Side-chain preferences of a nanobody modelled against rubrerythrin

This site on bacterial rubrerythrin offers a binder few large nonpolar side chains to grip. Much of it consists of glycines, alanines and exposed loop backbone, interrupted by a histidine and by charged groups of both signs. A nanobody must fit closely against the small residues while compensating the polar groups for the water it displaces.

Target sequence: MSKLGGSKTEGNLKAAFAGESQANRRYLYFAQKADVEGYNDVATVFRSTAEGETGHAHGHLEFLEAVGDPATGLKIGGTSDNLKAAIAGETHEYTDMYPGMARTAREEGFDEIAEWFETLAKAEKSHAGRFQKALDTL

Starting nanobody (VHH) sequence: EVQLVESGGGLVQPGGSLRLSCVGSGRYSDINEVGWYRQAPGQEPEFLARINYFGVTKYADSVKGRFTISRDLAKSTVYLQMDYLKPEDTAVYYCNATSWTGLEQAWGQGTQVTVSS

Modelled complex:
Amino acid sequence: MSKLGGSKTEGNLKAAFAGESQANRRYLYFAQKADVEGYNDVATVFRSTAEGETGHAHGHLEFLEAVGDPATGLKIGGTSDNLKAAIAGETHEYTDMYPGMARTAREEGFDEIAEWFETLAKAEKSHAGRFQKALDTL
Amino acid sequence: EVQLVESGGGLVQPGGSLRLSCVGSGRYSDINEVGWYRQAPGQEPEFLARINYFGVTKYADSVKGRFTISRDLAKSTVYLQMDYLKPEDTAVYYCNATSWTGLEQAWGQGTQVTVSS
């Protein structure tokens, strides 16, 4: 596993982790619509499939733990390390990612979407603070 | 779309040093991670080093202690400092950029490094 870093397989694990994670949220969203439309059996299929995607994603992440957090590259595994990685990720989101996305959205004339991104930046700042407090009280 | 251009290769004597540059342009903000690889004729590509947005680095065992990766955020540039070069370091050196999701990659054209008397 020490040779996983830099391999094509590492890249594939990161891509698959991202894809499985996205599929999970899409299927949960679809399940809500199916319930609203009265297709409760279909909603159950979406939710049970989404649970499988969670299992797949966690399996990929277990392999990636040997080379670092797929999002930040930081060490993960123990709760202290996981909190540090989460804080780093949330901090990037509120200081750089969402403010940049909001500026681009305004330049392109999507003011409502820009405001959405600005709101999410505030939420991510709150998340970083909550994770930091948790880390401080370990 | 991200474009990468490598430079800094050349001929160097054993024990010498070179610094490679990988200059990014285009949608560089989509990039989390930049790494260096090399490939000698008839060989599979070999991972050397990488650095991400957070400054986290990783090195292959074969170059640890001799090669150093670094970045200049203002210039969208990643460097590979190569010291104590050996004839077996002779190869074409490529930089690779990977997006935040890992789903998109870009490669440079490569730069030749030759270590020979």

Residues are numbered sequentially along each chain, without an antibody numbering scheme. All structures and changes in binding described here are computational predictions rather than experimental observations. Every mutation is made in the binder, and each mutant is compared with the working design, the best sequence up to that point, which is initially the starting nanobody.

The F54S mutation, in CDR2, is computed to be unfavorable. The original phenylalanine lies against target loop residue T72 and helical residues A88 and H92, spanning two structural elements. The mutant cannot be placed reliably on the target, so its contacts are unknown, but a small polar serine probably cannot replace the ring's broad surface.

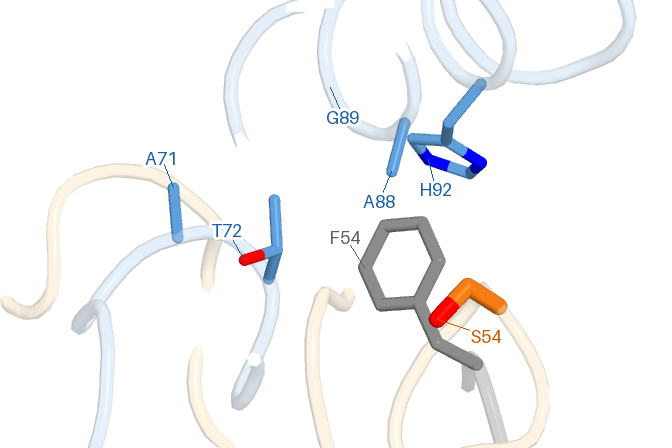
F54S beside target A71, T72, A88, G89 and H92, with the old side chain gray, the new one orange and target residues blue. These views use one predicted model apiece and draw its polar contacts as dashes; the text goes by what most predictions agree on, which may be fewer bonds.

With E33M, in CDR1, the modelled interface deteriorates. Binder E33 forms a salt bridge with K14 on a target helix, whereas the mutant yields no dependable arrangement. Methionine has comparable reach but no charge, which suggests that the carboxylate is what suits this position.

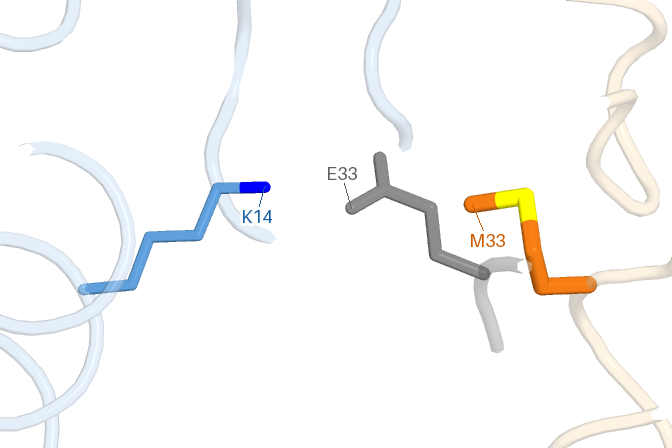
E33M shown with target K14.

Shortening a CDR2 side chain through V56A is computed to be unfavorable. Valine rests on G73 and L74 of the target loop. The alanine mutant's placement is uncertain, although removing two methyl groups would be expected to leave this stretch less well covered.

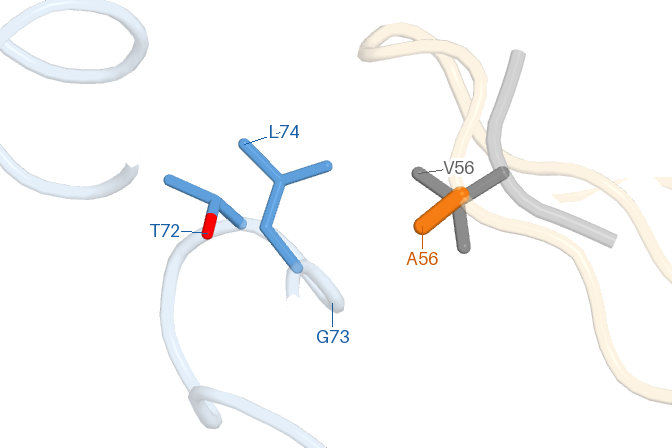
V56A shown with target T72, G73 and L74.

The modelled interface deteriorates with F54V, and no trustworthy geometry emerges for the mutant. Valine is nonpolar, but it is much shorter than the ring that touches target T72, A88 and H92. Together with the serine result, this implies that hydrophobic character alone is insufficient and that reach and shape matter.

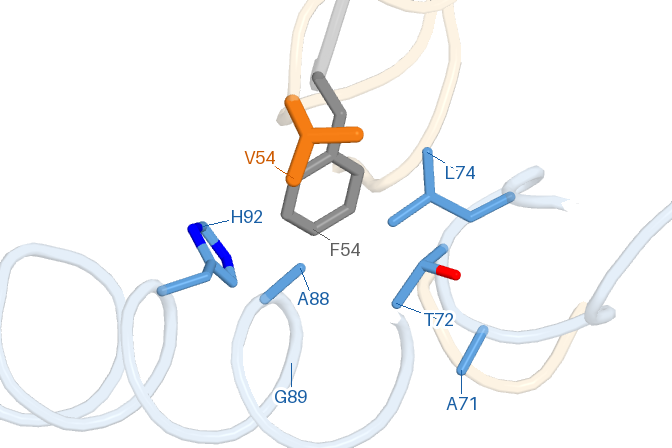
F54V amid target A71, T72, L74, A88, G89 and H92.

In CDR1, N32V is computed to be unfavorable. The asparagine makes a hydrogen bond to the backbone of target A71, which a valine side chain cannot do. The mutant's contacts are unresolved, but leaving a backbone polar group without its partner is a plausible cost.

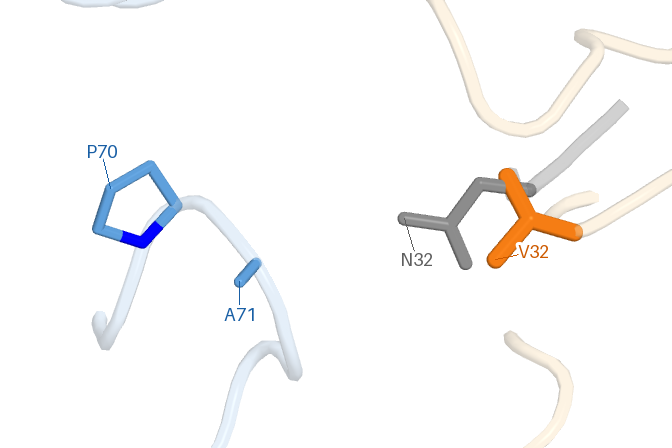
N32V shown with target P70 and A71.

When CDR2 carries Y53Q, the modelled interface deteriorates. Tyrosine lies against target helix residues H92 and D96 and also forms a hydrogen bond to the aspartate. The model does not settle on a position for the mutant. Glutamine can donate hydrogen bonds too, but it presumably lacks the rigid surface and reach needed to perform both roles.

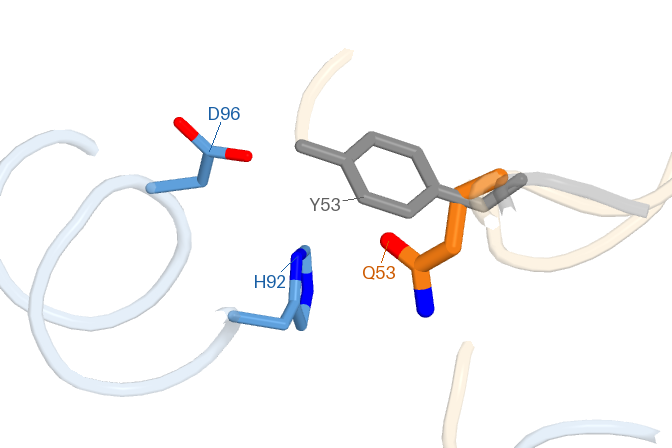
Y53Q shown with target H92 and D96.

The CDR2 mutation R50W is computed to be unfavorable. Arginine forms a salt bridge with target E10 while lying close to the like charge of target K14. Tryptophan removes both the attraction and the possible repulsion, and adds rigid bulk. No reliable complex results, and one interpretation is that the salt bridge is worth more than the repulsion costs.

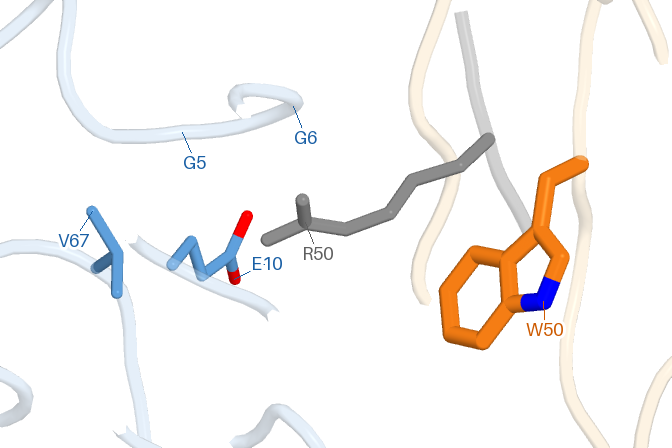
R50W amid target G5, G6, E10 and V67.

With G102N, in CDR3, the modelled interface improves. Glycine only grazes target A15, whereas asparagine lies against target K14 and forms a hydrogen bond to the backbone of target P70. Its short amide side chain appears well suited to connecting the helix and the neighboring loop. G102N is carried into the working design.

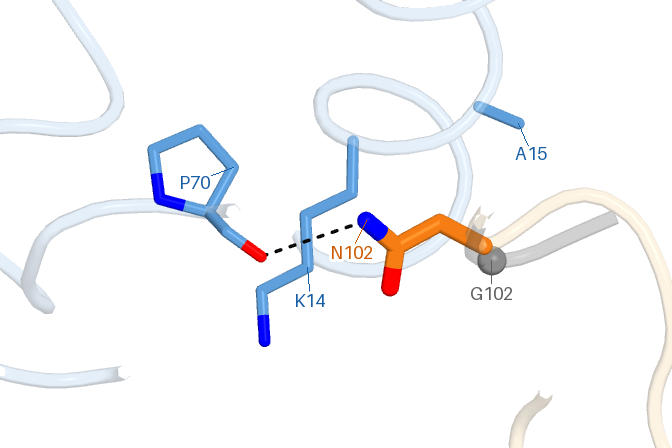
G102N shown with target K14, A15 and P70.

On this background, R50I is computed to be strongly unfavorable. Isoleucine cannot reproduce arginine's salt bridge to target E10, and the mutant has no well-defined placement. Both an aromatic and an aliphatic replacement thus fare worse, pointing to a need for a long, positively charged side chain.

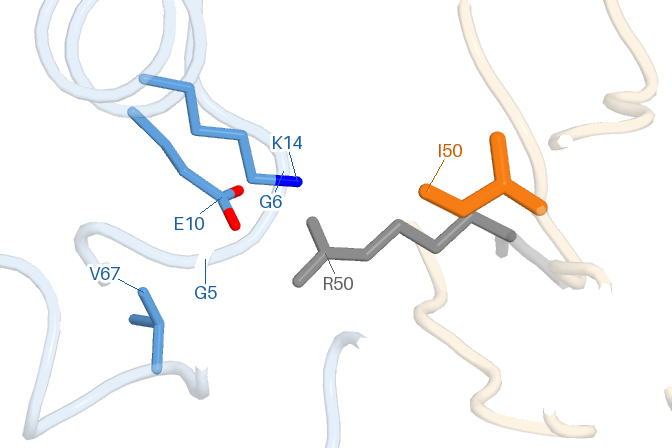
R50I amid target G5, G6, E10, K14 and V67.

Removing a CDR1 hydroxyl through Y28F makes the modelled interface deteriorate. Neither side chain touches the target consistently, yet the mutant loses the hydrogen bond from binder N102 to the backbone of target P70. An indirect effect on loop conformation is possible, though contacts at the mutated position do not explain the result.

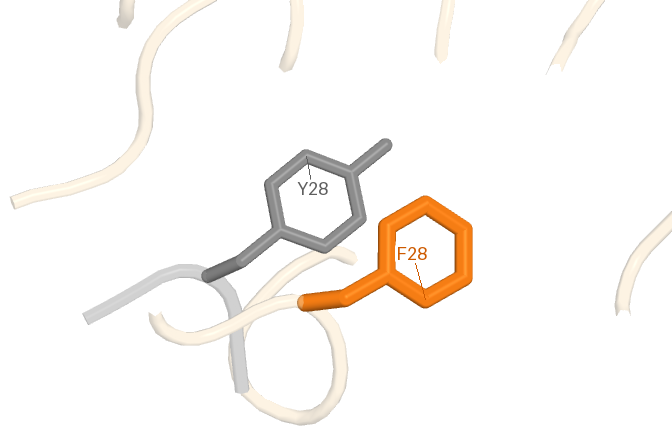
Y28F, with no target residue near enough to be drawn.

Enlarging the CDR2 ring through F54W is computed to be strongly unfavorable. Phenylalanine's fit against target T72, A88 and H92 gives way to a complex that cannot be modelled with confidence. Since serine, valine and tryptophan all fall short, this space seems to match the size and shape of a phenyl ring.

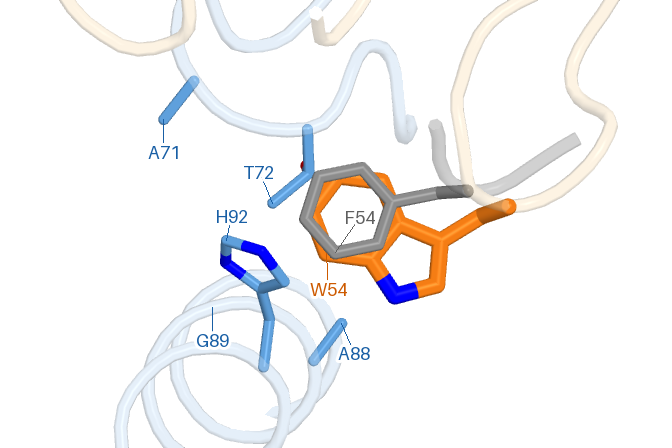
F54W amid target A71, T72, A88, G89 and H92.

The CDR3 mutation L103M leaves the modelled interface essentially unchanged. Leucine contacts target A15, while methionine contacts target A18, about one helical turn away. Exchanging one small nonpolar contact for another apparently brings no net gain, and the working design keeps leucine.

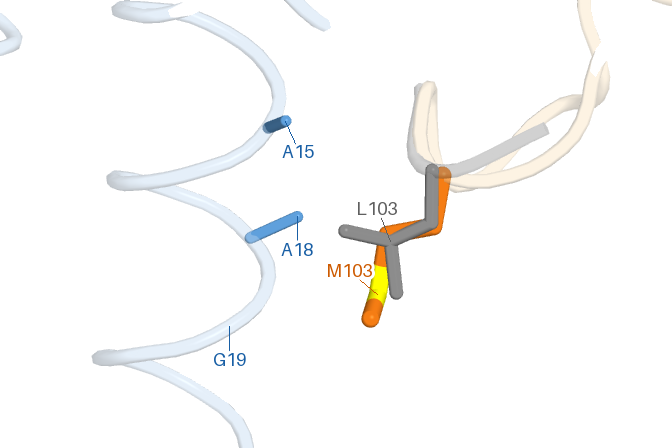
L103M shown with target A15, A18 and G19.

At the end of CDR2, K58L is computed to be favorable. Both lysine and leucine rest against G5 in a target loop, so the contacts alone do not account for the difference. Leucine may cover the glycine without the cost of partly desolvating a flexible, charged side chain that has no salt bridge to the target. K58L joins G102N in the working design.

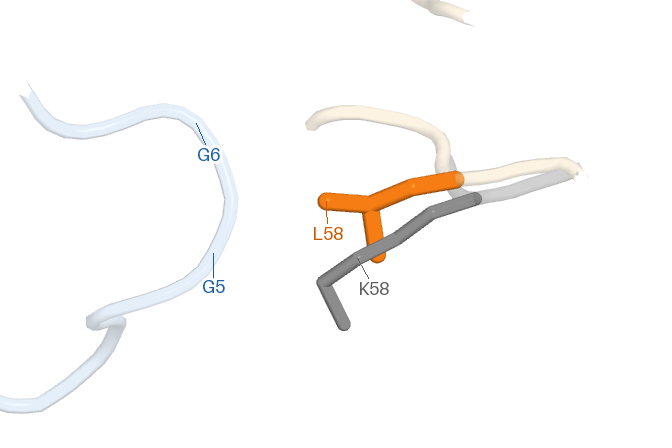
K58L shown with target G5 and G6.

The modelled interface improves with L103I. Where leucine reaches only target A15, isoleucine touches both A15 and A18. Branching nearer the backbone may let it cover the two alanine methyl groups at once, which neither leucine nor methionine does. The working design now carries K58L, G102N and L103I.

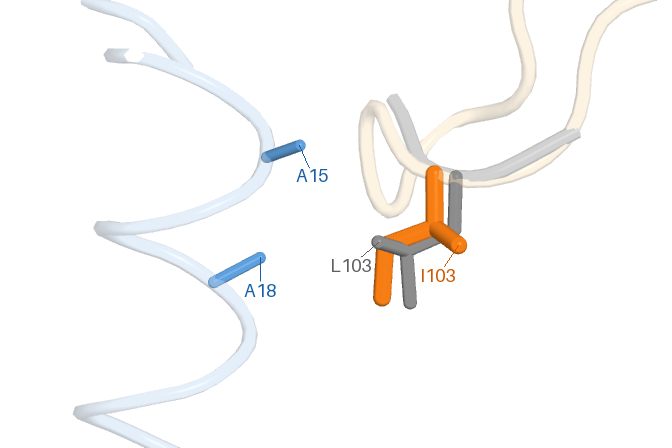
L103I shown with target A15 and A18.

The same exchange in CDR2, L58I, is computed to be unfavorable. Leucine's contact with target G5 disappears, and isoleucine merely brushes target V67. The two isomers are similarly nonpolar, so the preference probably reflects where each places its branch relative to the target. Leucine is retained.

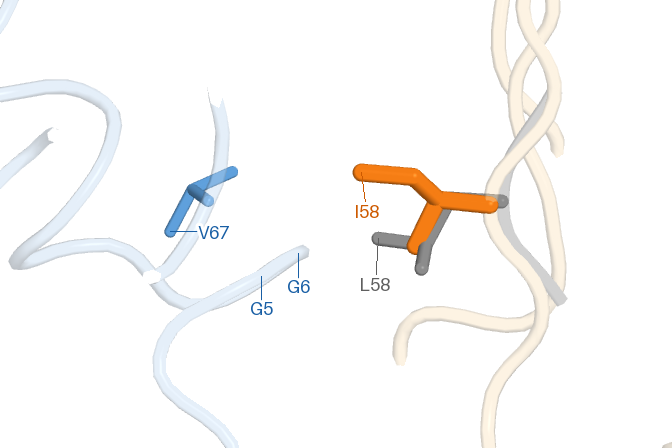
L58I shown with target G5, G6 and V67.

With the reversion N102G, the modelled interface deteriorates. The contact with target K14 and the hydrogen bond to the target P70 backbone are replaced by a glancing contact with target A15. Binder I103 also loses target A18, suggesting that the asparagine helps position its neighbor in addition to making contacts of its own.

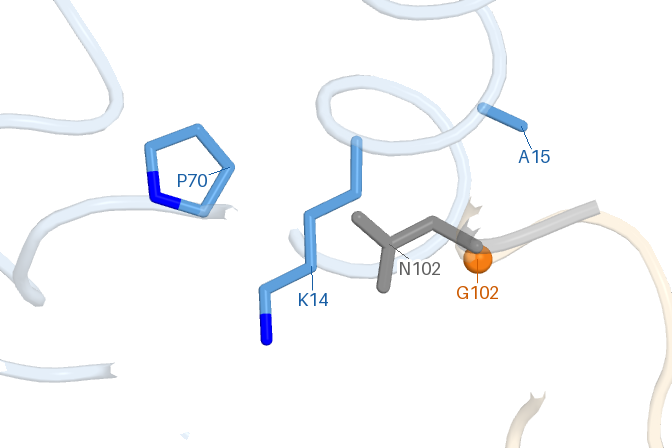
N102G shown with target K14, A15 and P70.

T101V, which exchanges a CDR3 hydroxyl for a methyl group, is computed to be unfavorable. Threonine makes only marginal contact with target A18, and valine makes no persistent contact. The larger change is at binder I103, which loses both target A15 and A18. The hydroxyl may therefore support the loop shape that presents the isoleucine.

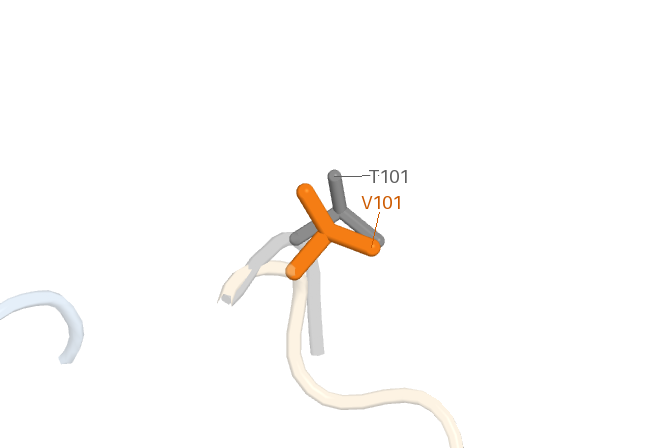
T101V, with no target residue close enough to be shown.

The modelled interface deteriorates sharply with N102T. Asparagine engages target K14 and the P70 backbone, but threonine has no lasting contact with the target. Binder N32 also loses its hydrogen bond to the target A71 backbone, and binder I103 loses target A18. Polarity alone seems insufficient, as the shorter, branched threonine may both miss the target loop and disturb CDR3. The working design keeps asparagine.

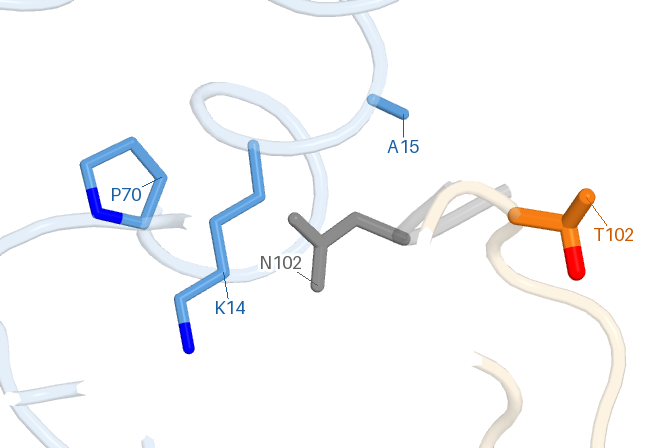
N102T shown with target K14, A15 and P70.

The best design overall combines K58L, G102N and L103I. It is computed to be far more favorable than the starting nanobody, although confidence in its predicted interface is moderate.

Final nanobody sequence: EVQLVESGGGLVQPGGSLRLSCVGSGRYSDINEVGWYRQAPGQEPEFLARINYFGVTLYADSVKGRFTISRDLAKSTVYLQMDYLKPEDTAVYYCNATSWTNIEQAWGQGTQVTVSS

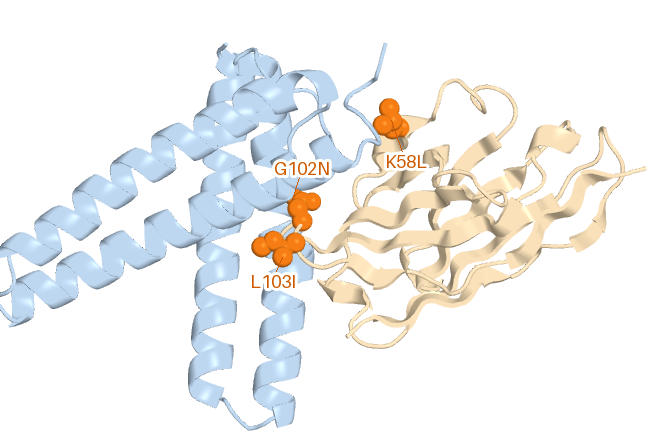
The whole final complex, with the target pale blue, the binder pale orange and the side chains that differ from the start as orange spheres.

Against this target, the predictions favor a binder that pairs the helical charges and supplies hydrogen bonds to the exposed loop backbone. An acidic binder E33 meets target K14, and a basic binder R50 meets target E10. The amides of binder N32 and N102 engage the backbone of target A71 and P70, respectively. The final model also has binder N52 hydrogen bonded to the target T72 backbone, binder F47 against target G6, and binder D61 in a salt bridge with target K3, but no mutant tests these three positions.

The favored nonpolar contacts depend on shape. Binder position 54 prefers phenylalanine between target T72, A88 and H92, and position 53 prefers tyrosine, which contacts target H92 and forms a hydrogen bond to target D96. Branched aliphatic side chains suit the patches built around small residues: binder V56 on target G73 and L74, binder L58 on target G5, and binder I103 across target A15 and A18.

The predictions argue against replacing the binder's paired charges or backbone-binding amides at positions 32, 33, 50 and 102, shrinking or enlarging its F54, trimming its Y53 or V56, and treating leucine and isoleucine as interchangeable. They also favor keeping the hydroxyls of binder Y28 and T101, which have little direct contact with the target but appear to support the contacts made by CDR3.